The target is antibiotic biosynthesis monooxygenase from Actinomycetes.

Target sequence: MLLVCRFATTPDLLARARTALELLTTADGCLGGELGRSVDEPDRWVLTVRFASVDAYRRALSPFPVREHVVPLLSEALADEPATFETLLRAKAGSVEQHESLRA

Starting nanobody, numbered sequentially along the chain: QVQLQESGGGLVQPGGSLRLSCAASGRINIFAPLGWFRQAPGKGREFVASIIGAIDYTDYTDSVKGRFTISRDNAKNTMYLQMNNLKPEDTATYYCARITSFSEEITVSNADHWGQGTQVTVSS

This is the structural model for those sequences.
Amino acid sequence: MLLVCRFATTPDLLARARTALELLTTADGCLGGELGRSVDEPDRWVLTVRFASVDAYRRALSPFPVREHVVPLLSEALADEPATFETLLRAKAGSVEQHESLRA
Amino acid sequence: QVQLQESGGGLVQPGGSLRLSCAASGRINIFAPLGWFRQAPGKGREFVASIIGAIDYTDYTDSVKGRFTISRDNAKNTMYLQMNNLKPEDTATYYCARITSFSEEITVSNADHWGQGTQVTVSS
Repeated sequence: MLLVCRFATTPDLLARARTALELLTTADGCLGGELGRSVDEPDRWVLTVRFASVDAYRRALSPFPVREHVVPLLSEALADEPATFETLLRAKAGSVEQHESLRA
Repeated sequence: QVQLQESGGGLVQPGGSLRLSCAASGRINIFAPLGWFRQAPGKGREFVASIIGAIDYTDYTDSVKGRFTISRDNAKNTMYLQMNNLKPEDTATYYCARITSFSEEITVSNADHWGQGTQVTVSS
């Protein structure tokens, strides 16, 4: 499960994203995350978070501290692009794992 | 700017059912929480139910638990409230809104982008 949220620049974005990453990456089944800034569109940012499963993603976003601090941030993401993706291929150190789609 | 529009209200007997709909005029981020509130005559507007569509997280005020079900169709950009076993005390104007913050008790101060409301009347 991949979370990919895009943002326009806001004054508190870096601080709020730091809190979001701290909360999400302590959850079981969170594989990591990053906040990036576009190298060619300086007012564009991306938050990425990787989860082992859909269940891990839902469990990570359900606790009250996450709903209080992270969900409002994610709700401000630009809505013109999808933000949630099932993982079909995962690679590390040259090894690629294929995951079965959960779609019928 | 997103506008919310409620529909599906009406007159129903005690024990009856209604399904309310809340349609959004523009795209709403799937992480944006949406909720239902209600206002009985002479009373303040109070929280009924909320949903975070991205994770199917739902919350209900105690008086409606087990009788009301909130849901969201992200593809249709529409939220629903299925109301079963309706009681006279459920009589109110029902509003949908965007929830902008979370607290232990959700109130009107946690919401914006209010719809115009739909009337639900439960009487024999």

All structures and binding effects described here are inferred by computation, and none has been measured.

The first candidate makes the edit Tyr57→Asp in the binder's CDR2, where the tyrosine lies against the target's Arg67 and hydrogen-bonds to it. The edit is predicted to weaken binding and is dropped. Aspartate forms a salt bridge with Arg67 but gives up the packing, which suggests that a broad ring against this arginine is worth more here than an opposite charge.

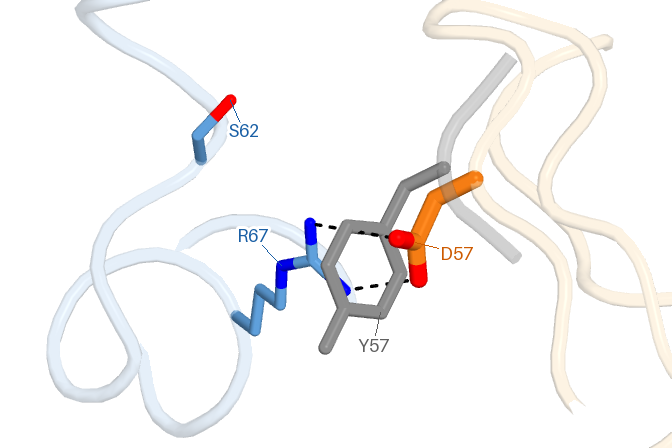
Tyr57→Asp beside target Ser62 and Arg67, with the old side chain gray, the new one orange and target residues blue. Dashes in these pictures mark polar contacts in a single prediction; the text counts only contacts that most of the models share.

Again from the starting design, Thr100→Ala trims a CDR3 residue that only grazes the target's Pro72. Predicted binding strengthens, making this the best design so far. Alanine has no lasting contact with the target, but the binder's Asn29 in CDR1 gains a hydrogen bond to the backbone of target Ser75. The benefit may be indirect, with the smaller side chain letting nearby loops settle differently.

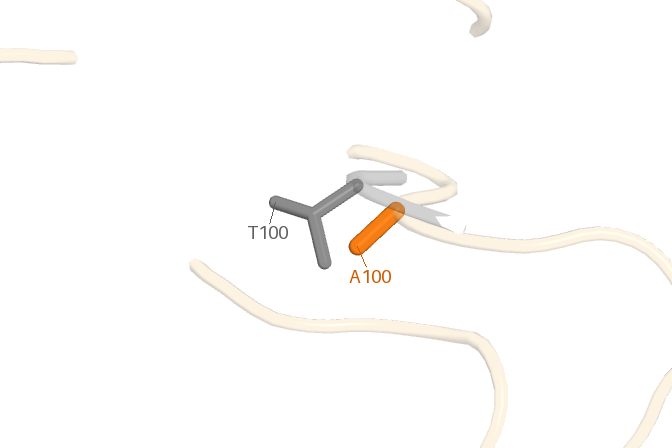
Thr100→Ala, with no target residue near enough to draw.

The next candidate combines Ala32→Pro, Asp56→Tyr and Phe102→Pro. Binder Ala32 brushes target Ser75, Asp56 forms a salt bridge with Arg58, and Phe102 rests against Phe64 and Arg67. Together the edits are predicted to weaken binding greatly, and they are discarded. No reliable binding arrangement emerges. The lost charge pair, the lost ring or the prolines' restriction of the backbone could each be responsible.

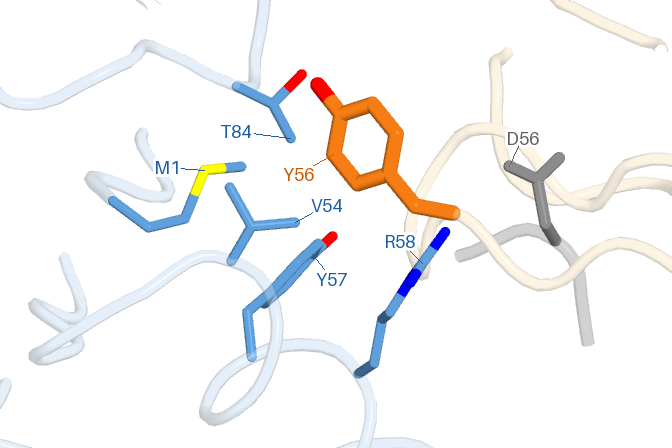
Asp56→Tyr with target Met1, Val54, Tyr57, Arg58 and Thr84.

Ala54→Gly removes a methyl group from a CDR2 residue whose backbone hydrogen-bonds to the target's Tyr57. Modelled binding is weaker, so alanine stays. That bond survives, but binder Ile52 loses its packing with target Arg67, Ile55 parts from Arg58, and Asn29 loses its bond to Ser75. Glycine's flexibility may loosen the loop in this particular design.

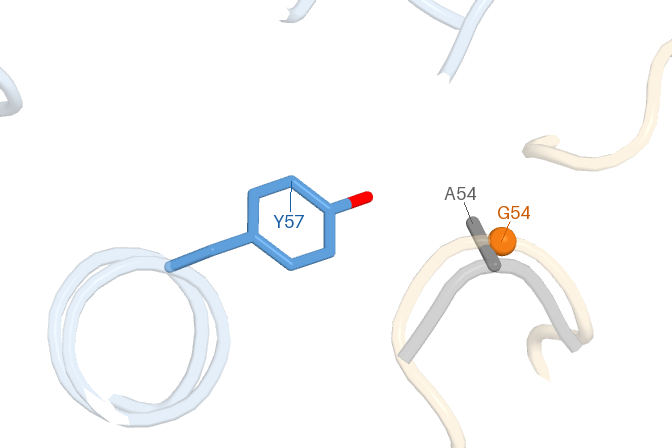
Ala54→Gly beside the target's Tyr57.

Ile28→Phe, Asn29→Phe and Tyr57→Asp come together. Binder Ile28 skims target Ala79, and binder Tyr57 leans on Arg67. Asn29 hydrogen-bonds to the target backbone at Leu74, Ser75 and Ala77 while fitting against Ser75 and Ala79. A large loss of binding is predicted, and the set is rejected. The binder cannot be placed with confidence. A phenylalanine side chain cannot reproduce asparagine's hydrogen bonds, a plausible cause, though the aspartate edit was already unfavorable alone.

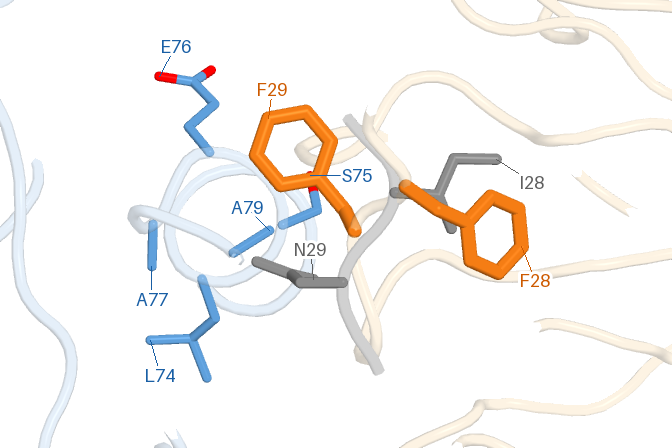
Asn29→Phe and Ile28→Phe, overlaid on the earlier pose, near target Leu74, Ser75, Glu76, Ala77 and Ala79.

Another candidate carries Asn29→Arg, Phe31→Met and Ile55→Val. Asn29 holds the target backbone as before, Phe31 nestles among target Leu3, Cys5, Leu74 and Ser75, and Ile55 meets target Tyr57, Arg58 and Leu61. This combination is expected to weaken binding sharply and is set aside. Its position on the target is uncertain. Each edit reshapes a closely fitted side chain, so none can be singled out.

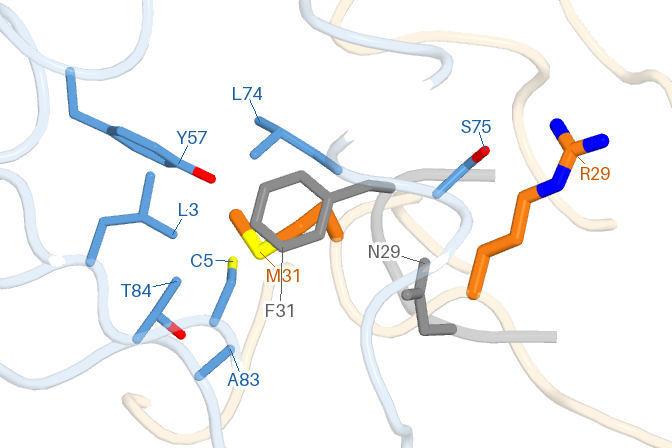
Phe31→Met and Asn29→Arg with target Leu3, Cys5, Tyr57, Leu74, Ser75, Ala83 and Thr84.

Ile30→Leu shifts the branch point of a CDR1 side chain that lightly touches the target's Thr84. Predicted binding is essentially unchanged, and isoleucine is retained. Leucine makes no persistent contact, and binder Phe31 slips away from target Cys5. Position 30 seems peripheral enough to tolerate a similar residue.

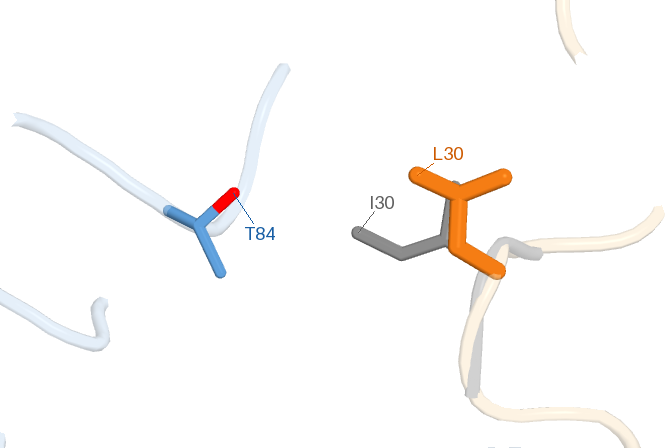
Ile30→Leu near target Thr84.

Next come Ile30→Tyr, Tyr57→His and Arg98→Thr. The binder's Ile30 sits at the edge of target Thr84, its Tyr57 lies along Arg67, and its Arg98 in CDR3 has no regular partner on the target. The edits are predicted to weaken binding severely and are not kept. Without a trustworthy model of the complex, contacts cannot explain the result.

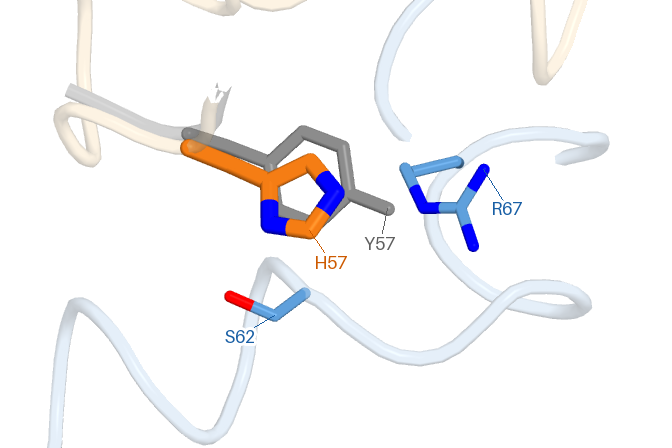
Tyr57→His, overlaid on the earlier pose, beside target Ser62 and Arg67.

Phe102→Tyr and Glu105→Pro both alter CDR3. The phenylalanine contacts target Phe64 and Arg67, while the glutamate has no stable target contact. The pair is predicted to strengthen binding and joins Ala100 in the best design so far. Tyr102 stays against Arg67, though no longer Phe64, and Pro105 does not engage the target. The binder's unedited Glu104 now forms a salt bridge with Arg67. Proline may stiffen the loop in a shape that presents Glu104, but the tyrosine could equally contribute.

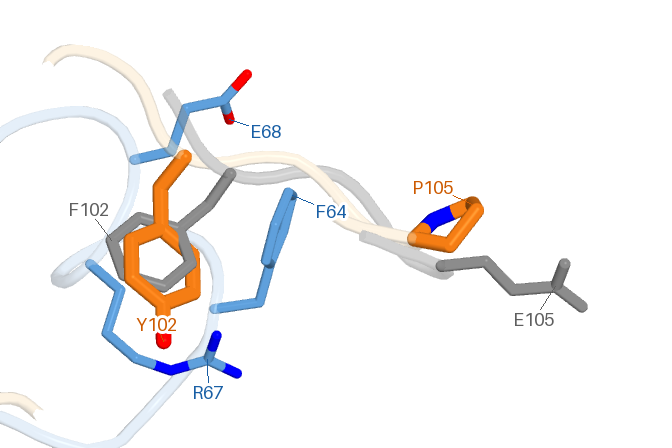
Phe102→Tyr and Glu105→Pro with target Phe64, Arg67 and Glu68.

On this new background, Tyr102→Val and Glu104→Val replace the ring beside target Arg67 and the glutamate that pairs with that arginine and rests on Phe64. Computed binding falls steeply, so neither edit is adopted. Val102 reaches target Val71 and Pro72, while Val104 makes no sustained contact. In CDR1, Asn29 loses its packing with target Ala79, and Phe31 with Cys5 and Ala83. Short nonpolar side chains apparently cannot replace the ring and charge around Arg67.

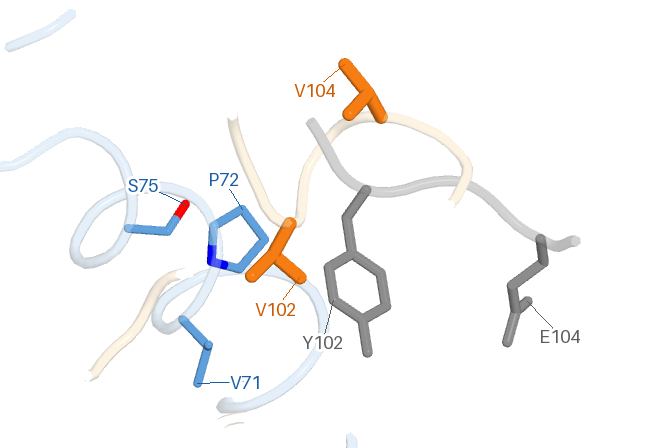
Tyr102→Val and Glu104→Val near target Val71, Pro72 and Ser75, with the old binder overlaid on the new pose.

The following candidate brings Arg27→Leu, Pro33→Leu and Asn110→Ser. In the best design so far, Arg27 just reaches target Ala79, Pro33 sits against Val71, and Asn110 has no consistent target contact. Stronger binding is predicted, and all three edits are carried forward. Leu27 still only brushes Ala79, and neither Leu33 nor Ser110 holds on to the target. However, binder Ile55 trades target Arg58 for Arg67, and Tyr102 adds packing with Val71 and Pro72. The gain probably reflects better seating of existing residues, with no single edit shown to cause it.

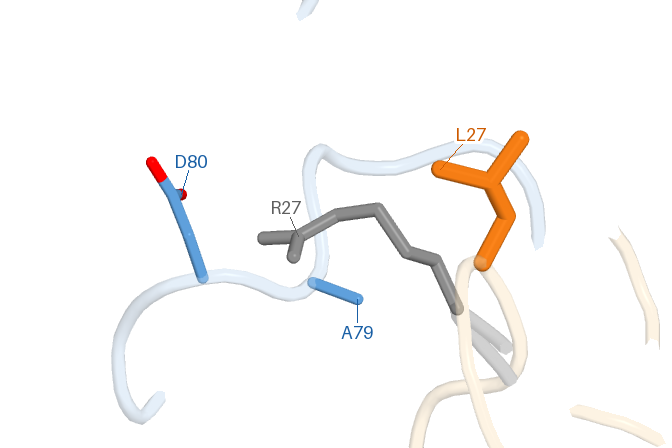
Arg27→Leu near target Ala79 and Asp80.

Gly26→Thr adds a branched side chain to a CDR1 position in marginal contact with target Ala79. This is predicted to weaken binding greatly, and glycine remains. Threonine finds no steady partner. Binder Leu27 gains packing with target Ala79 and Phe31 with Val71, but Phe31 leaves Ala83, and Asn29 loses both its Ser75 hydrogen bond and its Ala79 contact. Glycine may permit a backbone shape that positions the rest of CDR1.

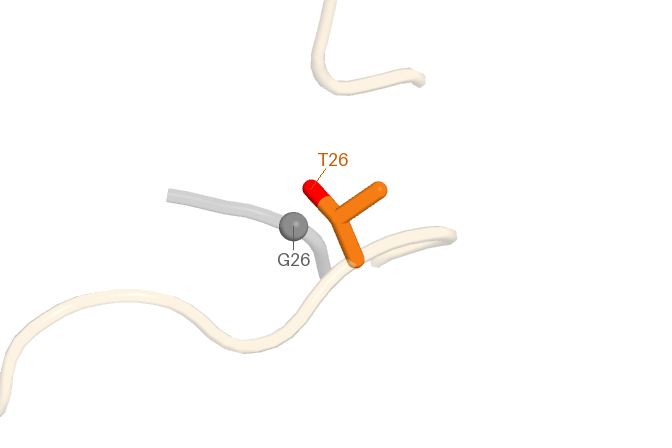
Gly26→Thr, with no target residue close enough to show.

Ile55→Ala shortens a CDR2 side chain lying against the target's Tyr57, Leu61 and Arg67. The prediction is much weaker binding, so isoleucine is kept. Alanine reaches only Leu61. Binder Tyr57 also loses its hydrogen bond to Arg67, Tyr102 its packing there, and Glu104 its contact with target Phe64. Isoleucine's bulk likely fills a hydrophobic space and helps hold Arg67 where its other partners can use it.

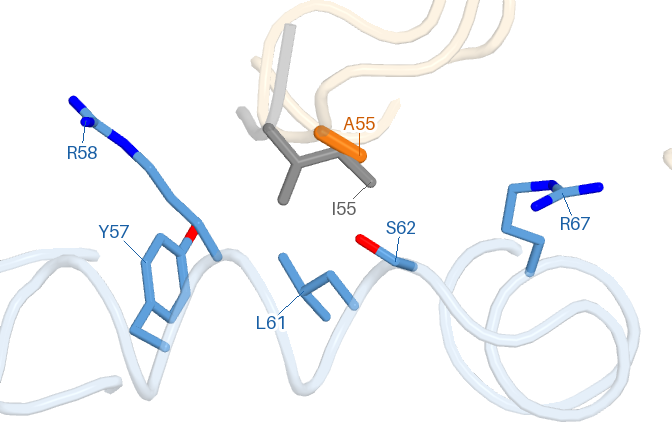
Ile55→Ala with target Tyr57, Arg58, Leu61, Ser62 and Arg67.

Ala54→Gly returns, now with Glu104→Asp and Val108→Ala. Ala54 bonds through its backbone to target Tyr57, Glu104 engages target Phe64 and Arg67, and Val108 in CDR3 has no lasting target contact. Modelled binding stays about level, and the best design so far stands. Glycine keeps the backbone bond, but the shorter Asp104 only grazes Phe64 and Arg67. Binder Ile55 loses contact with target Tyr57 and Arg67, and binder Tyr57 loses its hydrogen bond. The contacts do not explain why these losses cost so little, given that the glycine was unfavorable earlier.

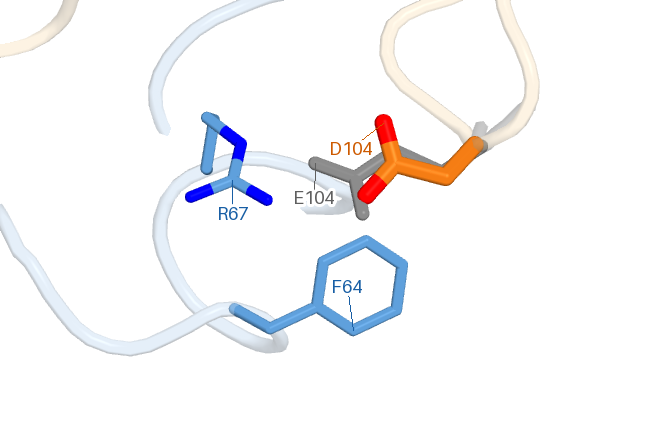
Glu104→Asp beside target Phe64 and Arg67.

The next candidate joins Gly26→Leu, Phe31→Asn and Glu104→Tyr. Gly26 skims target Ala79, Phe31 sits among target Leu3, Cys5, Leu74, Ser75 and Ala83, and Glu104 rests on target Phe64 while pairing with Arg67. The edits are predicted to weaken binding sharply and are discarded. Where the binder sits becomes unclear. A small polar asparagine probably suits that mostly nonpolar pocket poorly, though losing the glycine or the salt bridge could also matter.

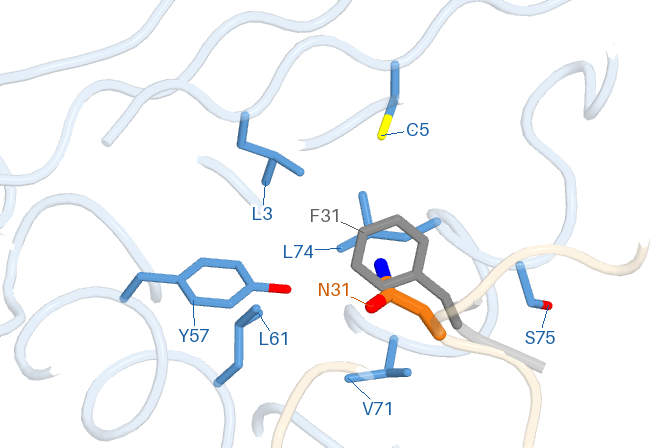
Phe31→Asn, overlaid on the earlier pose, among target Leu3, Cys5, Tyr57, Leu61, Val71, Leu74 and Ser75.

Val108→Ala is then tried alone, at a position with no firm partner on the target. It leaves predicted binding much the same and is not adopted. Alanine likewise makes no stable contact, and the interface is undisturbed, so this side chain probably contributes little.

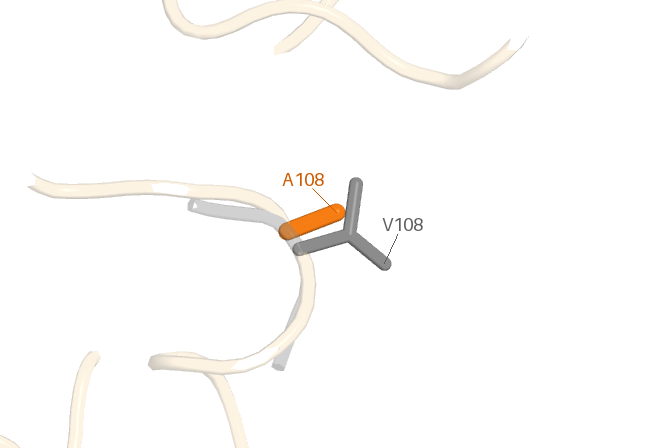
Val108→Ala, with no target residue within drawing range.

Leu27→Trp, Ile30→Val and Tyr102→Leu make up another candidate. Leu27 and Ile30 lightly touch target Ala79 and Thr84 respectively, while Tyr102 spans target Arg67, Val71 and Pro72. Binding is predicted to weaken drastically, and the edits are dropped. No dependable placement is found. Losing the flat ring at 102 is one possible cause, and crowding CDR1 with tryptophan is another.

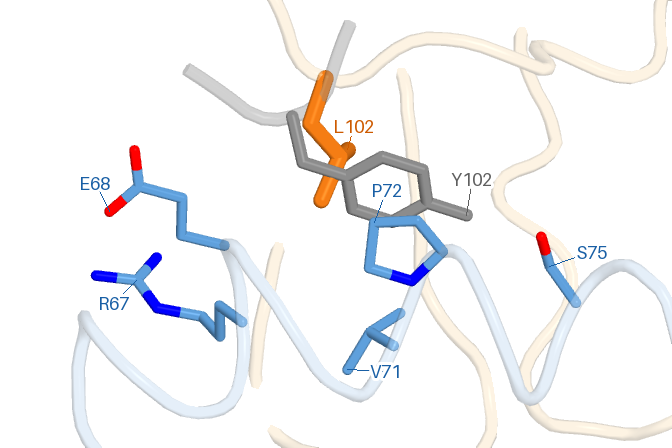
Tyr102→Leu with target Arg67, Glu68, Val71, Pro72 and Ser75.

The best design overall carries Arg27→Leu, Pro33→Leu, Thr100→Ala, Phe102→Tyr, Glu105→Pro and Asn110→Ser. It is predicted to bind far more strongly than the starting nanobody, through a confidently modelled interface.

Final sequence: QVQLQESGGGLVQPGGSLRLSCAASGLINIFALLGWFRQAPGKGREFVASIIGAIDYTDYTDSVKGRFTISRDNAKNTMYLQMNNLKPEDTATYYCARIASYSEPITVSSADHWGQGTQVTVSS

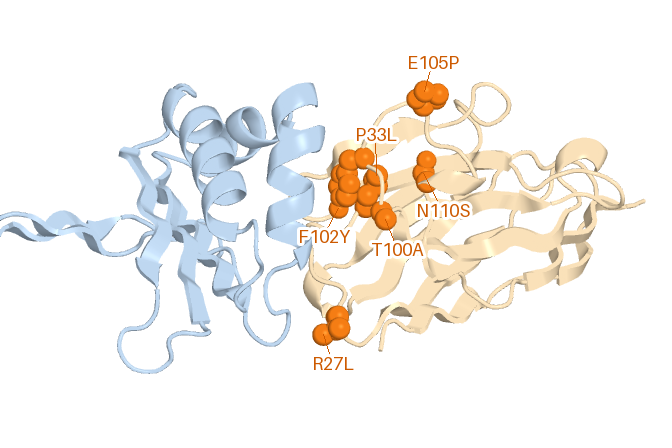
The final complex, with the target pale blue, the binder pale orange and side chains that differ from the start as orange spheres.

For this target, the predictions favor a CDR1 with asparagine at 29, bonding to the target backbone at Leu74, Ser75 and Ala77, and a nonpolar ring at 31 in the pocket by target Leu3 and Cys5. In CDR2 they favor a bulky hydrophobic side chain at 55, flanked by Ala54's backbone bond to target Tyr57 and Asp56's salt bridge with target Arg58. They also favor surrounding target Arg67 with binder Ile52, Ile55, tyrosines at 57 and 102 and an acidic residue at 104, while binder Ser103 hydrogen-bonds to target Glu68.

They disfavor threonine at binder position 26, alanine at 55 and aspartate at 57. Replacing Asn29, Phe31 or the ring at 102 also looks risky, although those edits appear only in combinations. Positions with little target contact remain worth varying, since every predicted gain includes an edit at one.